# Reading a nanobody interface on a DUF721 protein

The target is a DUF721 domain-containing protein from unclassified Candidatus Omnitrophota, possibly a single domain of it.

Target sequence: MPKPIGELLPKVLAHTTEQHRRLLEVQQRWTKAAGKDAAEHTKVVAFRRGVLYVQADDSGSSYALHLEAPQILKRLNAGRPDQRIQDLIVRPG

Starting nanobody: QVQLVESGGGLVQVGGSLRLSCVVSGSISSDYIMGWYRQAPGKRREMVADIYHHAGTDYAGSVKGRFTISRDNAKKTSYLQMNNVKPEDTGVYYCRLETWDEYWGQGTQVTVSS

The two are predicted to dock like this:
């Protein structure tokens, strides 16, 4: 699992800072990982405890993302054993 | 109105086995993660096992090879099979459900006796 990179703050705050950094990194890679059509109708909104939270524009986009989630996770995790994303949770919306 | 009810806790001898269950009642989304955490007196609550919606499982190092988490999505139930238990496994075991919100059960006591 990734180590906190934050300053000499409490472990809780350091984990939050690391999660924000990982969120930004995933957001930058989202279109490639999810594909152009899916990315156009979805937004990565949070990363907590190794879980990626994604909001979809509608139920159709949510369903499509749900079906592709294992492959999307595989693409996001490729070459990153120290920064694995454990799961992806979708909310329509 | 979401409730998690643990069962299966109790007294077990060192080296023995115990199976915990957690049933979710109420309306929840189709995408959820279930897990088991534990807390010994005077210690922080620690992760034991998680079972993900799209990915497999994850375990604390201290329980790998001895404990197995599983789920039955039709029953909205998770199970923790505890084998070859040790005194260090004593504590209150809490079921955890994660969706966009987080829910916890009330806990079930597991006591490992010599």
């Amino acid at each position: 699992m990734p180590k906190p990179i934050g300053e000499l703050l409490p472990k809780v705050l350091a984990h939050t800072t690391e999660q924000h950094r990982r969120l930004l990194e995933v957001q930058q890679r989202w279109t490639k990982a999810a594909g152009k059509d899916a990315a156009e109708h979805t937004k990565v909104v949070a990363f907590r405890r190794g879980v990626l939270y994604v909001q979809a524009d509608d139920s159709g986009s949510s369903y499509a993302l749900h079906l592709e989630a294992p492959q999307i996770l595989k693409r996001l995790n490729a070459g990153r054993p120290d920064q694995r994303i454990q799961d992806l949770i979708v909310r329509p919306g | 109105q979401v409730q998690l009810v643990e069962s299966g806790g109790g007294l077990v001898q060192v080296g023995g086995s115990l199976r915990l269950s957690c049933v979710v009642s109420g309306s929840i989304s189709s995408d959820y993660i279930m897990g088991w955490y534990r807390q010994a007196p005077g210690k922080r609550r620690e992760m034991v096992a998680d079972i993900y919606h799209h990915a497999g499982t994850d375990y604390a190092g201290s329980v790998k090879g001895r404990f197995t988490i599983s789920r039955d999505n039709a029953k909205k139930t998770s199970y923790l099979q505890m084998n070859n238990v040790k005194p260090e496994d004593t504590g209150v075991y809490y079921c955890r459900l994660e969706t966009w919100d987080e829910y916890w059960g009330q806990g079930t006591q597991v006591t490992v006796s010599s």

Numbering is sequential along each chain, without an antibody scheme. All structures and outcomes here are computed, and none is measured.

The nanobody sits across the target's strands and an adjoining helix. CDR1 lies against target Val51, His66, Ile89 and Val90, while CDR2 gathers around target Asp87 and reaches the helix. CDR3 rests its Trp100 on the strands and its Glu98 beside target Arg49. Each mutant is compared with the parent, the best design so far.

## The three loops

What happens with H54S and E102Y? Binder His54 touches target Ala69 and Leu73 and hydrogen-bonds to Asp87 and the Leu88 backbone; binder Glu102 grazes target Arg49.

Prediction: affinity is about unchanged, and the parent stays. Ser54 keeps only the Asp87 bonds, and Tyr102 skims target Arg48. The helix contacts seem dispensable here.

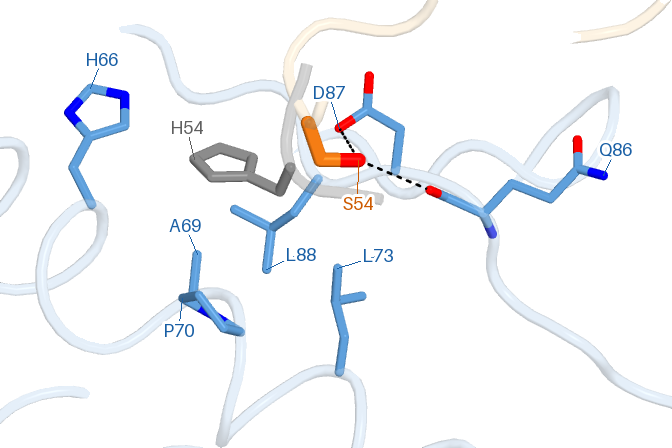
H54S near target Ala69, Leu73 and Asp87, with the old side chain gray, the new one orange and target residues blue. In every panel, a dashed line is a polar contact in that particular model; the description keeps to bonds found in a majority of the models.

How do D31S and W100I fare? Binder Asp31 touches target Ile89 and hydrogen-bonds to His66 and the Val90 backbone. Trp100 covers target Val45, Tyr53, Val54, Val90 and Arg91.

Prediction: affinity falls, and no reliable binding mode emerges. Shrinking two contact residues together may cost too much, though neither can be singled out.

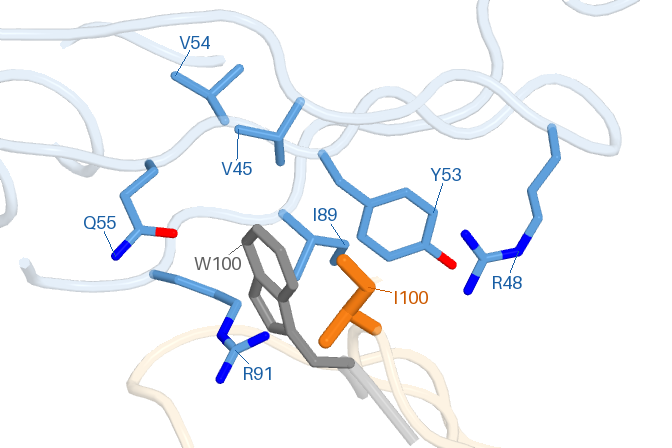
W100I among target Val45, Tyr53 and Arg91.

What about D31T with Y52H? Asp31 bonds to the target as before, and binder Tyr52 lies against target Gln86 and Asp87.

Prediction: the calculation has no clear preference, so the parent remains. Thr31 keeps His66 and Ile89 but loses the Val90 bond. His52 retains both neighbors, probably because it too is a flat ring.

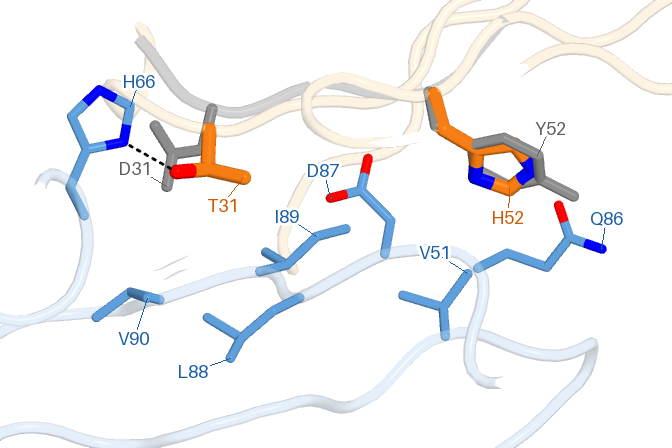
D31T and Y52H beside target His66, Gln86, Asp87 and Ile89.

What follows from Y52T and W100D, replacing the binder's rings on target Gln86 and Asp87 and on the patch around target Val45?

Prediction: the mutant is disfavored and cannot be placed with confidence. Both rings are gone, and a carboxylate plausibly suits that largely nonpolar patch poorly.

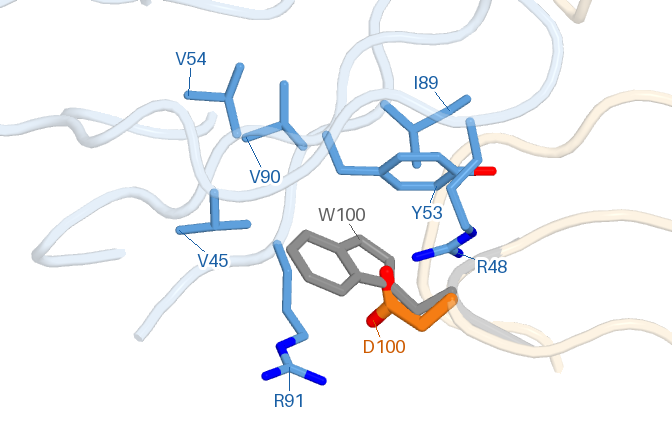
W100D, overlaid on the parent's pose, near target Val45, Tyr53 and Val90.

Where do H54L and E98V lead? His54 links the target helix to Asp87, while binder Glu98 forms a salt bridge with target Arg49 and a hydrogen bond with target Tyr53.

Prediction: affinity holds roughly level, and neither swap is kept. Leu54 nestles against target Ala69, Pro70, Leu73 and Asp87, keeping its backbone bond, while Val98 makes only glancing contact. Nonpolar packing may offset the lost polar bonds.

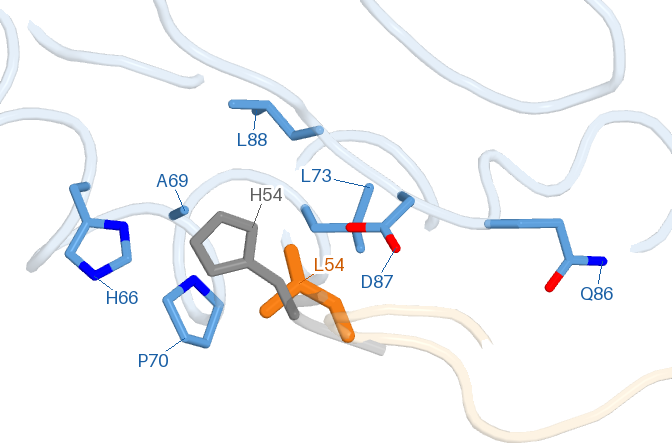
H54L beside target Ala69, Pro70, Leu73 and Asp87.

What do Y52R and R96Y do? Tyr52 rests on target Gln86 and Asp87, and binder Arg96 sits near the like charge of target Arg49.

Prediction: affinity drops, with no dependable pose. Charge alone would recommend both swaps, so the shape of the lost side chains may matter more.

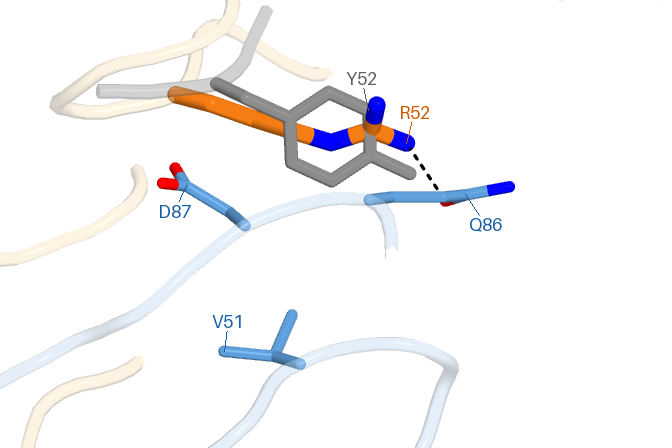
Y52R near target Val51, Gln86 and Asp87.

And Y52G with E98D, which remove the binder's ring beside target Asp87 and shorten its acid facing target Arg49?

Prediction: the calculation disfavors the pair and finds no convincing complex. Since an earlier mutant tolerates losing Glu98, the missing ring is the likelier cause.

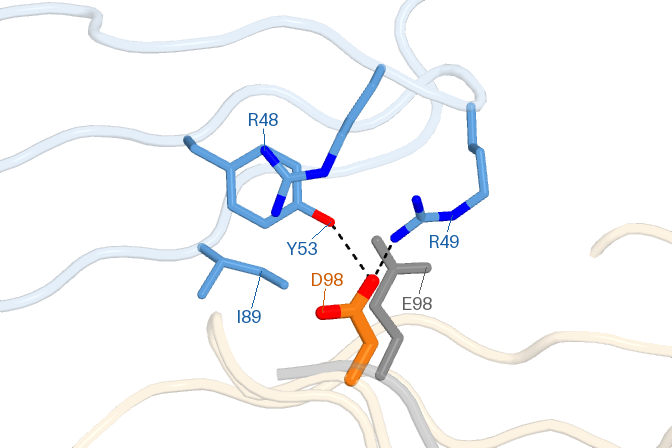
E98D near target Arg48, Arg49 and Tyr53.

## CDR1 and CDR3 along the strands

What comes of D31E and T99S? Asp31 spans target His66, Ile89 and Val90, whereas binder Thr99 only brushes target Arg48 and Tyr53.

Prediction: affinity rises sharply, and this mutant becomes the parent. Glu31 keeps the Val90 backbone bond and packs against both Ile89 and Val90, though its His66 bond is absent. Ser99 touches little, but neighboring Trp100 trades Val90 for Ile89 and adds a backbone bond to target Tyr53. A longer acid and a slimmer residue 99 may seat the loops better; their shares cannot be separated.

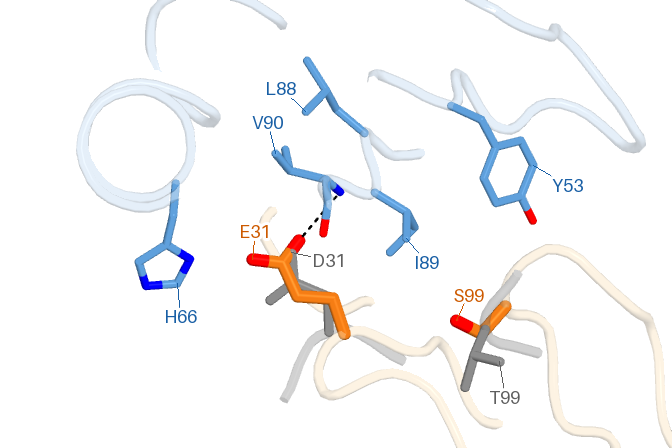
D31E and T99S with target Tyr53, His66, Ile89 and Val90.

How do A55S and W100F compare? Binder Ala55 grazes target Leu73, Gln86 and Asp87, and Trp100 now covers target Val45, Tyr53, Ile89 and Arg91.

Prediction: affinity barely moves, leaving the parent in place. Ser55 hydrogen-bonds to the target Gln86 backbone. Phe100 covers the same patch plus Val54 but loses the backbone bond to Tyr53. The smaller ring appears sufficient.

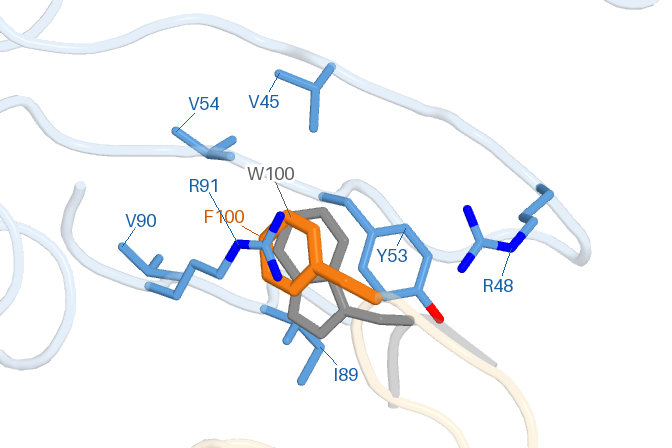
W100F against target Val45, Tyr53, Ile89 and Arg91.

What happens with I33E and A55N? Binder Ile33 contacts target Val51, Asp87 and Ile89, while Ala55 sits at the rim.

Prediction: affinity falls steeply, and the pose becomes uncertain. Glu33 would put negative charge between two hydrophobic residues and beside an aspartate, a plausible penalty, although Asn55 may contribute.

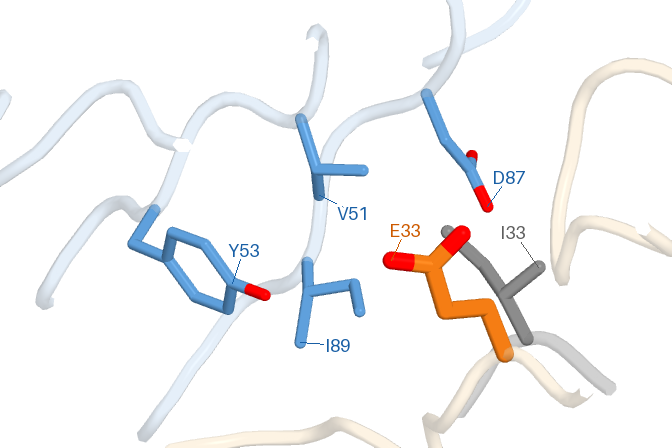
I33E among target Val51, Asp87 and Ile89.

What about A55W and D101T, at two lightly engaged positions? Ala55 is near target Gln86, and binder Asp101 skirts target Arg48 and Arg49.

Prediction: the mutant is strongly disfavored, without a trustworthy pose. Such faint contacts explain little. Tryptophan may crowd the rim, or the acid may have helped offset the arginines' charge.

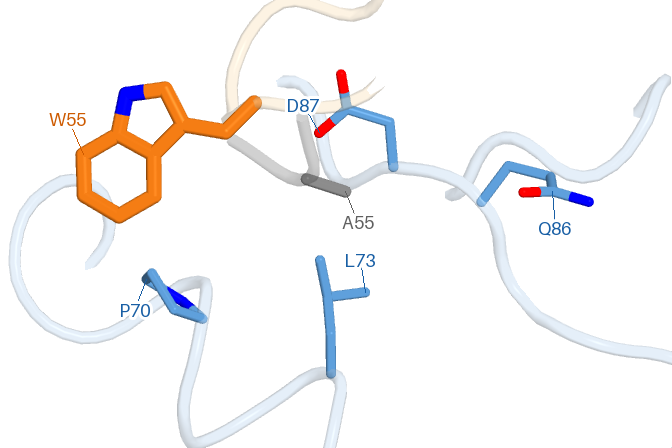
A55W near target Pro70, Leu73, Gln86 and Asp87.

How do H53Q and W100I turn out? Binder His53 bonds to target Asp87 through its backbone, and Trp100 fills the patch around target Tyr53.

Prediction: affinity stays about the same, as does the parent. Gln53 keeps that bond and reaches target Ile89. Ile100 meets target Ala46, Arg48, Tyr53 and Arg91 with both backbone bonds intact, while binder Asp101 gains a salt bridge to Arg48. In this setting, position 100 seems not to need a ring.

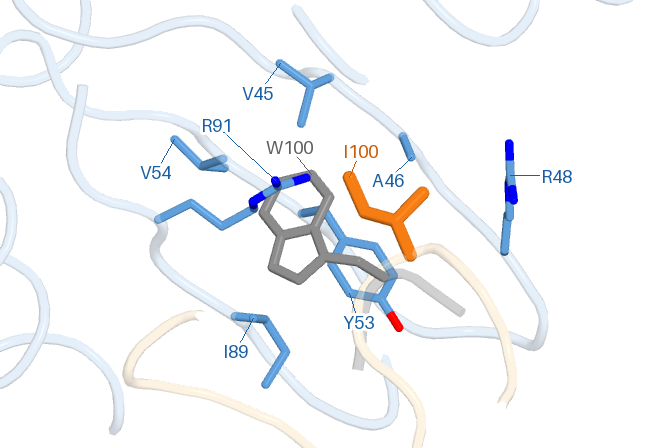
W100I near target Ala46, Arg48, Tyr53 and Arg91.

## CDR2 and its neighbors around target Asp87

What do E31R and Y52Q bring? Glu31 lies on target Ile89 and Val90, and Tyr52 on target Gln86 and Asp87.

Prediction: a large fall in affinity, with no credible binding mode. Arginine cannot accept a backbone hydrogen bond as glutamate can, and position 52 again loses its ring. Either could be responsible.

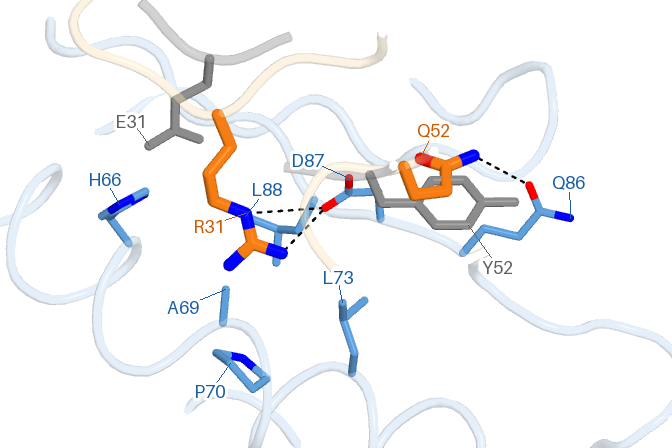
E31R and Y52Q near target His66, Gln86 and Asp87.

And Y52F with D58N? Tyr52 leans on target Gln86 and Asp87, while binder Asp58 has no consistent partner.

Prediction: affinity declines. Phe52 keeps both contacts and Asn58 just reaches Gln86, but Trp100 loses its backbone bond to target Tyr53. The local contacts offer no clear explanation; the missing hydroxyl or charge may matter.

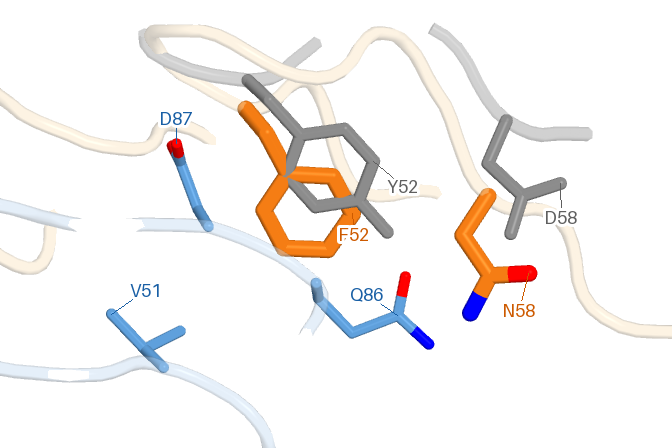
Y52F and D58N beside target Val51, Gln86 and Asp87.

Where do H54L and W100F lead? In this parent, His54 touches target His66 and Ala69 and bonds to His66, Asp87 and Leu88. Trp100 lies over target Val45, Tyr53, Ile89 and Arg91.

Prediction: the calculation disfavors this mutant. Phe100 still covers its patch, but Leu54 retains only the backbone bond to Asp87. Leucine packed against the helix in the earlier mutant and fails to here, which may explain the difference.

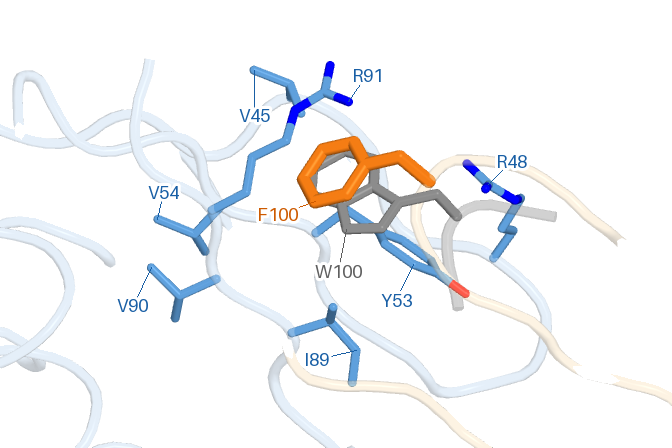
W100F with target Val45, Tyr53, Val54 and Val90.

What if H53F accompanies W100F? His53 offers only its backbone bond to target Asp87, and Trp100 occupies its usual patch on the strands.

Prediction: affinity rises, and both swaps enter the parent. Phe53 keeps the bond and adds packing against target His66, while Phe100 preserves the tryptophan's packing. Binder Ser29 and Ser30 reach target Pro92 and Arg91, and Glu31 gains a backbone-to-backbone bond with Val90. Because W100F brings no gain with its other partners, Phe53 is the likelier contributor.

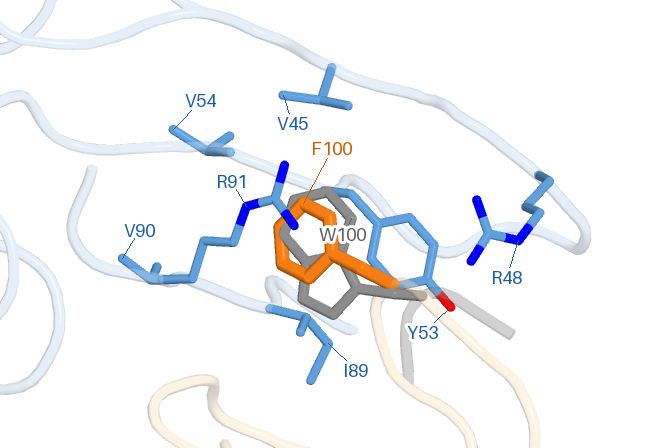
W100F over target Val45, Tyr53, Ile89 and Arg91.

What do S29P and A55S do? Binder Ser29 touches target Pro92, and Ala55 hardly meets target Gln86 and Asp87.

Prediction: the mutant is favored and becomes the parent. Ser55 bonds to the Gln86 backbone, and Glu98 gains a salt bridge to target Arg48. Pro29 makes no lasting contact, and CDR1 gives up its recent gains. Proline may stiffen the loop, but A55S appeared earlier in a neutral pair, so the credit is uncertain.

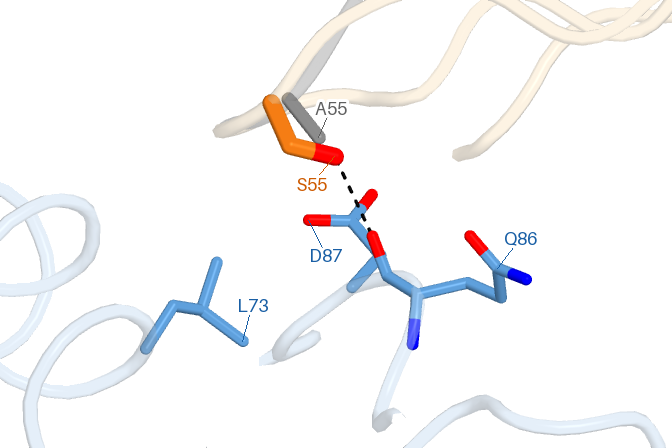
A55S beside target Leu73, Gln86 and Asp87.

## What this target wants

That mutant is the best overall, carrying S29P, D31E, H53F, A55S, T99S and W100F. Its interface is confidently modelled, and its predicted affinity is far above the start's.

Final nanobody: QVQLVESGGGLVQVGGSLRLSCVVSGSIPSEYIMGWYRQAPGKRREMVADIYFHSGTDYAGSVKGRFTISRDNAKKTSYLQMNNVKPEDTGVYYCRLESFDEYWGQGTQVTVSS

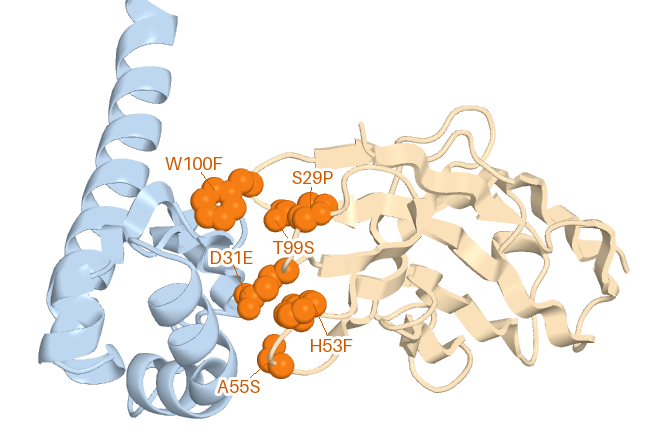
The final complex, with the target pale blue, the binder pale orange and side chains that differ from the start as orange spheres.

In CDR1, the predictions favor glutamate at 31, reaching target His66, Ile89 and Val90, and hydrophobic Ile33 on target Val51 and Ile89. In CDR2, they favor a polar ring at 52, tyrosine or histidine, against target Gln86 and Asp87. Phe53 and His54 meet target His66 while their backbones bond to Asp87, and small Ser55 bonds to Gln86.

In CDR3, they favor a sizeable hydrophobic residue at 100, over target Val45, Tyr53, Ile89 and Arg91, with its backbone bonded to Arg48. Ser99 sits beside it, and Glu98 suits the target's arginines, although it appears replaceable.

The predictions argue against losing the ring at 52, acids at 33 or 100, arginine at 31 and bulk at 55. Every swap was tested with a partner, so these preferences remain inferences.